Client: The target is a bacterial hydrogenase maturation protease: METWQLELTAQGYLHLPAALAQRYFPTDLLVVLPQADEIWLVPLRGPAAGGLLLKQRNARGDRSVLIWEALPPATPPGYRSAVWDATNGVLRMSLQPVAEETV

The starting design is a 90-residue minibinder: GKMTPKEIAKVLAELLDKGEYEKALEEVEKFIKDHEEEVKKALANLTEELLPYYKAYLVFFVLVDKVKQGGDSKPTLNLIKRVVKELINA

Folding the sequences together gives this model.
Amino acid sequence: METWQLELTAQGYLHLPAALAQRYFPTDLLVVLPQADEIWLVPLRGPAAGGLLLKQRNARGDRSVLIWEALPPATPPGYRSAVWDATNGVLRMSLQPVAEETV
Amino acid sequence: GKMTPKEIAKVLAELLDKGEYEKALEEVEKFIKDHEEEVKKALANLTEELLPYYKAYLVFFVLVDKVKQGGDSKPTLNLIKRVVKELINA
């Protein structure tokens, strides 16, 4: 099962690696759905009110999107694991930070 | 008066089960218009109290994509049905 590590900045920007964005968000459009212990990123095919636009961050094509409005208050920055949910067509990101040293 | 988020969710569940997606879109669009202030607040500063209105608005986005923009995928319908079920059980 393919997992991704996404950086959430202190300002509420979520960084998506280029390969992830190219594969699952080819229009650069998405909407964010809060779930209990996750944030779901839902790709959109076209513009819609309330949708968010991924912005290119660097020459490699990494993307950035401001998601702070959908985060619980005082959500700490750091890396979070994410997996693609093919059943629902969404990227599921855990709100639990990745421990700096995992076993 | 106005339907609650749970009431509209029950209407949507029935319509989605029948495959009546255009009618489902009409119903959720009416709900969004009837609750314009709550939706605006949810989009600007989401809270637990406003989450049902945000979810209803998400269902509207996804139905627009499926009905008006030619989107047709099983994952999209699965997501809509899941969110509607969450609203019923909230």

Consultant: All structures and binding effects discussed here are computed predictions, not experimental measurements.

Client: The first step makes two mutations in the binder's helix 4, P75A and N78S. What happens?

Consultant: The pair ranks far below the start. Originally, Pro75 rests against the target's loop residue Asn88, while Asn78 touches target Thr87 and hydrogen-bonds to its backbone. The variant has no reliable predicted placement, so its contacts are unknown and neither mutation can be singled out.

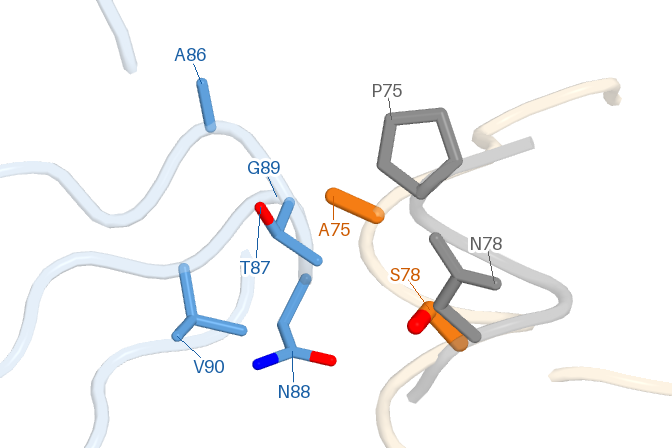
P75A and N78S laid onto the earlier pose near target Thr87 and Asn88, with old side chains gray, new ones orange and target residues blue. In every panel, a dashed line is a polar contact in that particular model; a bond that most other predictions lack is treated as absent in the text.

Client: What about P75N alone?

Consultant: It is strongly disfavored by the calculation, and the complex becomes uncertain. A flexible, polar amide replaces the ring beside target Asn88. Proline may supply both a compact contact surface and a backbone restraint early in helix 4.

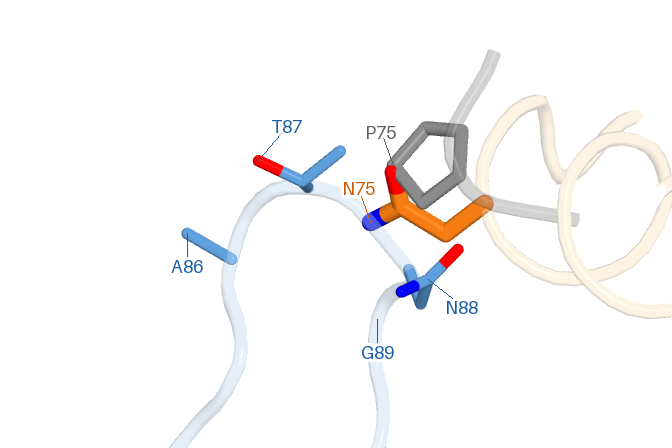
P75N beside target Thr87, Asn88 and Gly89.

Client: And N78Y?

Consultant: That scores far below the start, with no dependable binding arrangement. Asparagine's short amide suits a hydrogen bond to the backbone of target Thr87. Tyrosine's hydroxyl lies much farther out and probably cannot take its place.

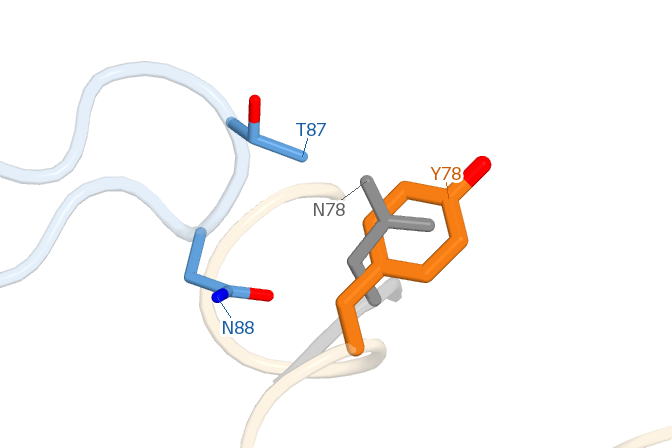
N78Y beside target Thr87 and Asn88.

Client: How does L79Y, also in helix 4, fare?

Consultant: It brings a large predicted loss. Leu79 nestles against a hydrophobic patch formed by target Trp40, Val42 and Val90. The variant cannot be placed with confidence, but a bigger, rigid ring with a polar tip plausibly fits that patch poorly.

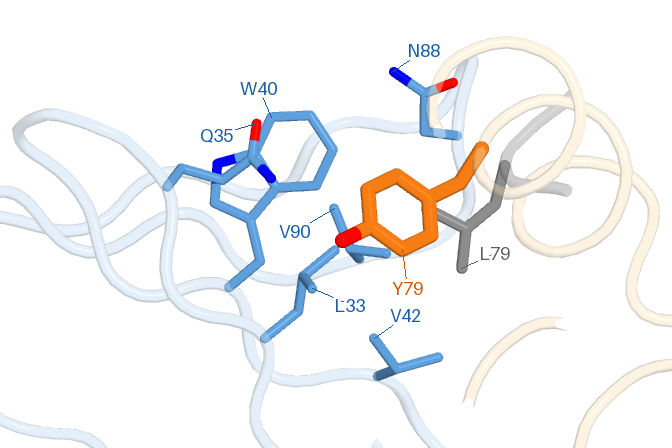
L79Y laid onto the earlier pose near target Trp40, Val42 and Val90.

Client: Suppose D65W is combined with P75Q.

Consultant: The combination ranks far lower. It removes the salt bridge from Asp65 in helix 3 to target Arg45, along with the proline beside target Asn88. Either could matter, and the modelled complex is too uncertain to show what replaces them.

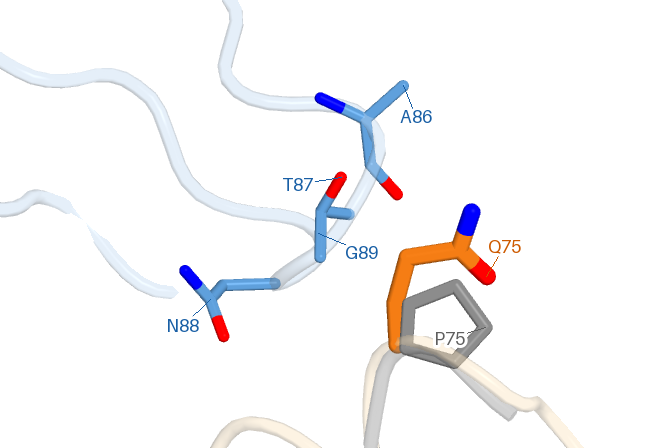
P75Q laid onto the earlier pose near target Asn88 and Gly89.

Client: What does F61V do in helix 3?

Consultant: It gives a large predicted gain and becomes the best design so far. Phe61 contacts target Ala48, whereas Val61 meets both Ala48 and Leu44. The smaller hydrophobic side chain may let the helix settle more snugly against this target loop.

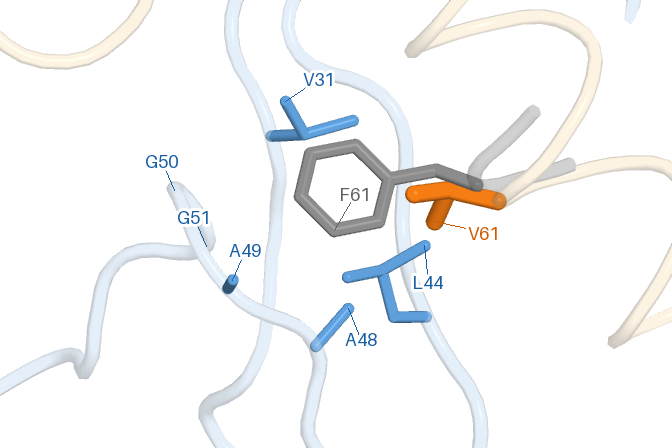
F61V near target Leu44 and Ala48.

Client: With Val61 carried forward, how do A56L and R82L compare?

Consultant: They score below the best design so far. Binder position 56, in helix 3, has no persistent target contact either way, and position 82, in helix 4, stays against target Trp40. Binder Leu51 gains contact with target Pro34, and binder Lys55 a hydrogen bond to target Gln35, so the contacts do not explain the loss.

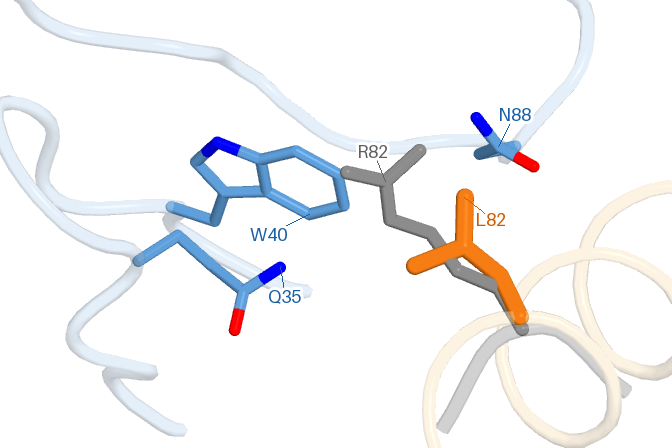
R82L near target Gln35 and Trp40.

Client: And a step pairing L79A with E86D?

Consultant: The calculation strongly disfavors it. In helix 4, Asp86 keeps the hydrogen bond to target Gln35, while Ala79 touches target Trp40 and Asn88 but loses Val42 and Val90. Contacts shift elsewhere too: binder Tyr54 loses its bond to the target's Val32 backbone, and binder Lys66 gains one to the target's Pro43 backbone. An underfilled hydrophobic patch is a plausible cause, though neither mutation is isolated.

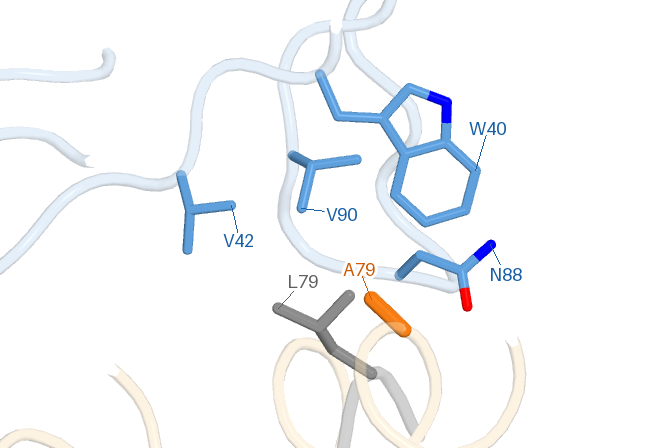
L79A near target Trp40, Val42, Asn88 and Val90.

Client: What comes of A44I with R82H?

Consultant: The ranking is about level, so neither is kept. Binder position 44, in helix 2, only grazes target Glu69 before and after. His82 retains arginine's contact with target Trp40 and adds a hydrogen bond to target Gln35. An extra hydrogen bond need not mean a better design.

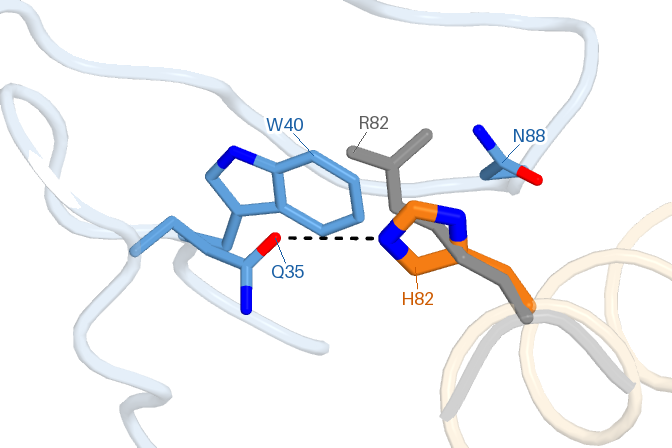
R82H near target Gln35 and Trp40.

Client: How about L79I?

Consultant: It ranks far lower, and no trustworthy pose emerges. Isoleucine matches leucine in size and greasiness but branches closer to the backbone. This suggests that the target's Trp40, Val42 and Val90 patch is selective for shape as well as hydrophobicity.

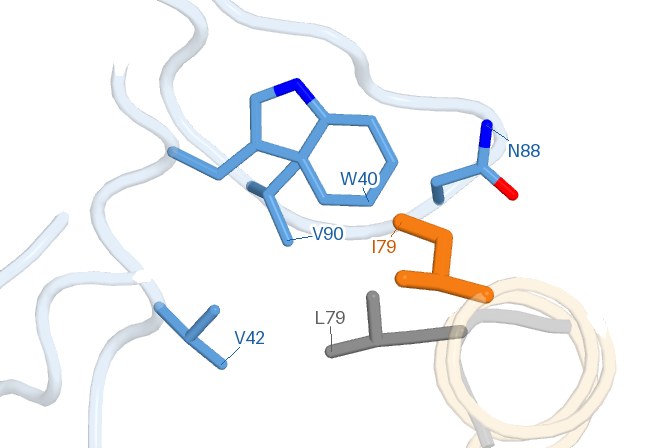
L79I near target Trp40, Val42 and Val90.

Client: What if L46F accompanies D65A?

Consultant: The predicted loss is large. In the best design so far, the binder's loop residue Leu46 touches target Pro34, and Asp65 lies against target Arg45, hydrogen-bonding to its backbone. Alanine's side chain cannot make that bond, and phenylalanine may crowd Pro34, but the variant's placement is too doubtful to tell.

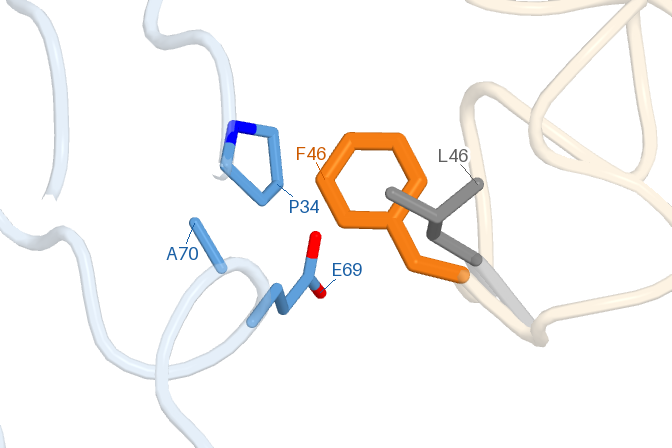
L46F laid onto the earlier pose near target Pro34 and Glu69.

Client: And K74H with E86L, both in helix 4?

Consultant: They score far below the best design so far, leaving the binding arrangement unresolved. Lys74 has no lasting target contact, while Glu86 hydrogen-bonds to target Gln35, which a leucine side chain cannot do. That may contribute, although an indirect effect of K74H remains possible.

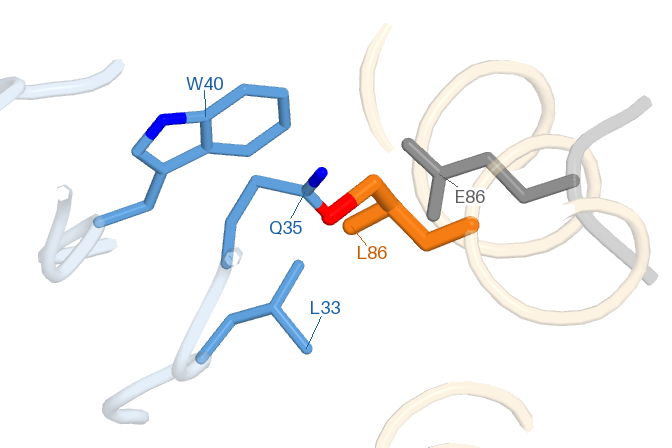
E86L near target Gln35 and Trp40.

Client: What is the effect of G70W, in a binder loop?

Consultant: It is heavily disfavored. Gly70 has no consistent target contact here, and Trp70 merely brushes target Arg45, so contacts explain little. The turn between helices 3 and 4 may need the backbone freedom of glycine.

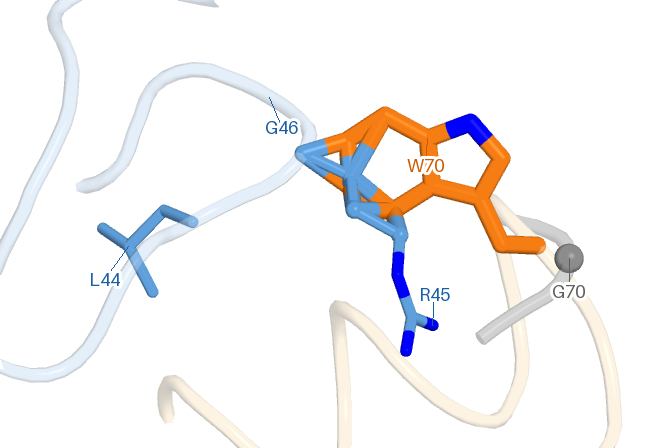
G70W near target Leu44, Arg45 and Gly46.

Client: Where does P75V rank?

Consultant: Far lower. Val75 keeps the contact with target Asn88 and adds Gly89, and binder Tyr57 gains a bond to the target's Gly50 backbone. However, binder Val61 and Asp65 lose their packing against target Ala48 and Arg45, respectively. Proline may help set how the whole binder sits.

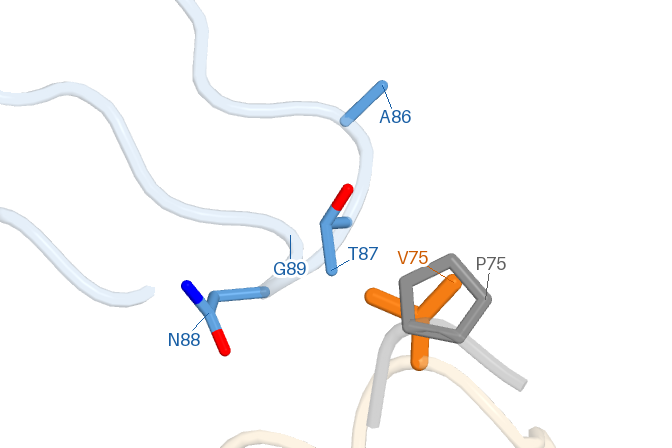
P75V beside target Asn88 and Gly89.

Client: What about T76Q together with R82L?

Consultant: This step is favored and becomes the best design so far. Thr76 in helix 4 has no regular target partner, but the longer Gln76 hydrogen-bonds to target Arg45. Leu82 keeps the contact with target Trp40, while binder Asp65 adds contact with target Leu44 and a bond from its own backbone to Arg45. Since R82L also appears in a losing pair, Gln76 is a tempting explanation, but it is not tested alone.

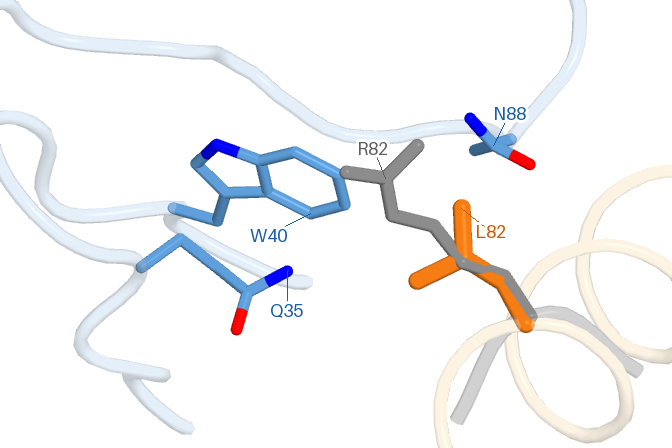
R82L near target Gln35, Trp40 and Asn88.

Client: Keeping Val61, Gln76 and Leu82, what do Y54M and L79Q do?

Consultant: They produce a large predicted loss, without a credible pose. Tyr54 in helix 3 lies along the target strand from Val32 to Pro34 and hydrogen-bonds to the Val32 backbone. Methionine lacks its ring and hydroxyl, while Gln79 puts a polar amide where leucine meets the hydrophobic patch. Both could hurt.

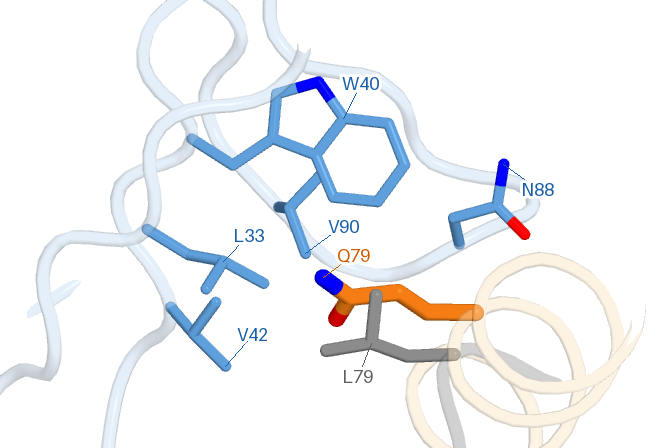
L79Q near target Trp40, Val42 and Val90.

Client: And L79S with E86Y?

Consultant: That pair ranks far lower. Small, polar Ser79 loses target Trp40 and only skims Val42, Asn88 and Val90. Tyr86 leans on target Gln35 and Trp40 but lacks glutamate's hydrogen bond, and binder Pro75 loses target Asn88. New contacts, such as binder Phe60 with target Ala49, apparently do not compensate.

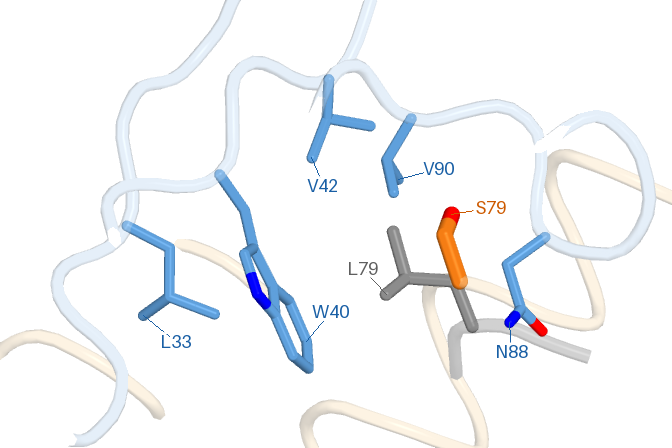
L79S near target Trp40, Val42, Asn88 and Val90.

Client: How do P75Y and L82Q fare?

Consultant: The calculation strongly disfavors them. Tyr75 touches target Gly89 instead of Asn88, and Gln82 gives up target Trp40 without finding a stable partner. Losing either the proline's fit or the nonpolar cover over tryptophan could be responsible.

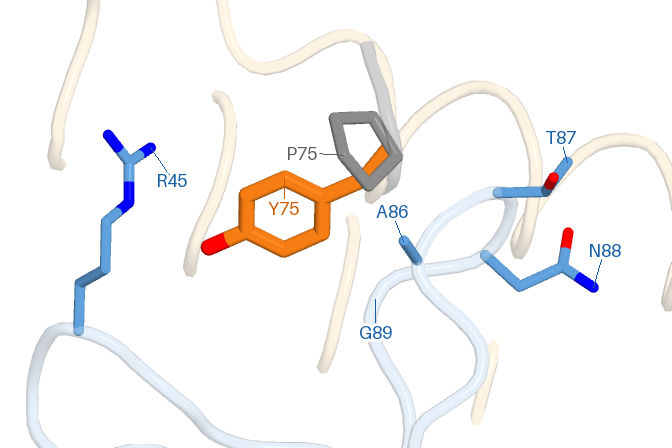
P75Y near target Asn88 and Gly89.

Client: What does L58V do in helix 3?

Consultant: It scores above the best design so far and is kept. Val58 touches target Val31 and Leu33, just as leucine does, so the differences lie nearby. Binder Phe60 gains target Ala49, binder Val61 gains target Gly50, and binder Tyr57 moves its hydrogen bond from the target's Ala49 backbone to that of Gly51. Binder Tyr54 loses target Leu33, and Asp65 loses the bond from its own backbone to target Arg45. The shorter side chain may let helix 3 sit better against the target loop.

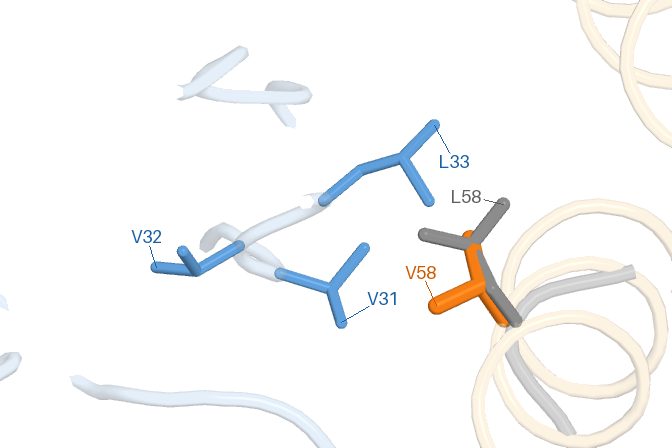
L58V beside target Val31, Val32 and Leu33.

Client: Which design is best overall?

Consultant: The one carrying L58V, F61V, T76Q and R82L, which ranks far above the start and has a confidently predicted interface: GKMTPKEIAKVLAELLDKGEYEKALEEVEKFIKDHEEEVKKALANLTEELLPYYKAYVVFVVLVDKVKQGGDSKPQLNLIKLVVKELINA

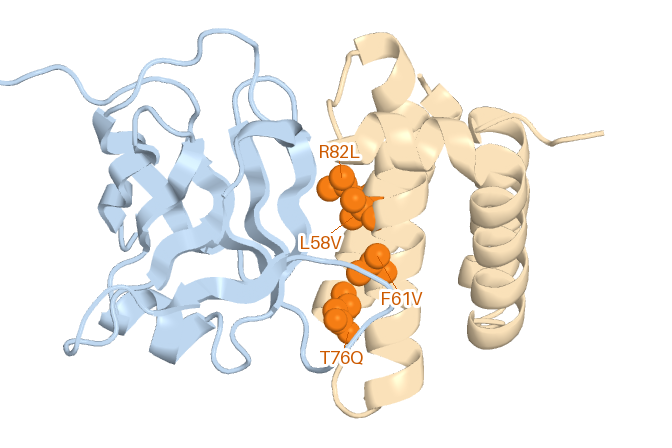
The final complex, with the target pale blue, the binder pale orange and side chains that differ from the start as orange spheres.

Client: So what does this target want from a binder?

Consultant: The predictions favor compact hydrophobic side chains on helix 3: Val58 against the target's Val31 and Leu33, and especially Val61 against its Leu44 and Gly50. Nearby, binder Tyr54 and Tyr57 hydrogen-bond to the target backbone. Target Arg45 is met by polar partners, a salt bridge from Asp65 and a hydrogen bond from Gln76, though their separate contributions are unknown.

On helix 4, the calculations prefer Pro75 against target Asn88, Asn78 at the backbone of target Thr87, and Leu79 in the target's Trp40, Val42 and Val90 patch. With less certainty, they favor a residue at binder position 82 that covers Trp40, and one at 86 that hydrogen-bonds to target Gln35. They argue against replacing the binder's Pro75, changing the size, branching or polarity of Leu79, or putting bulky aromatics at positions 61, 70 or 78.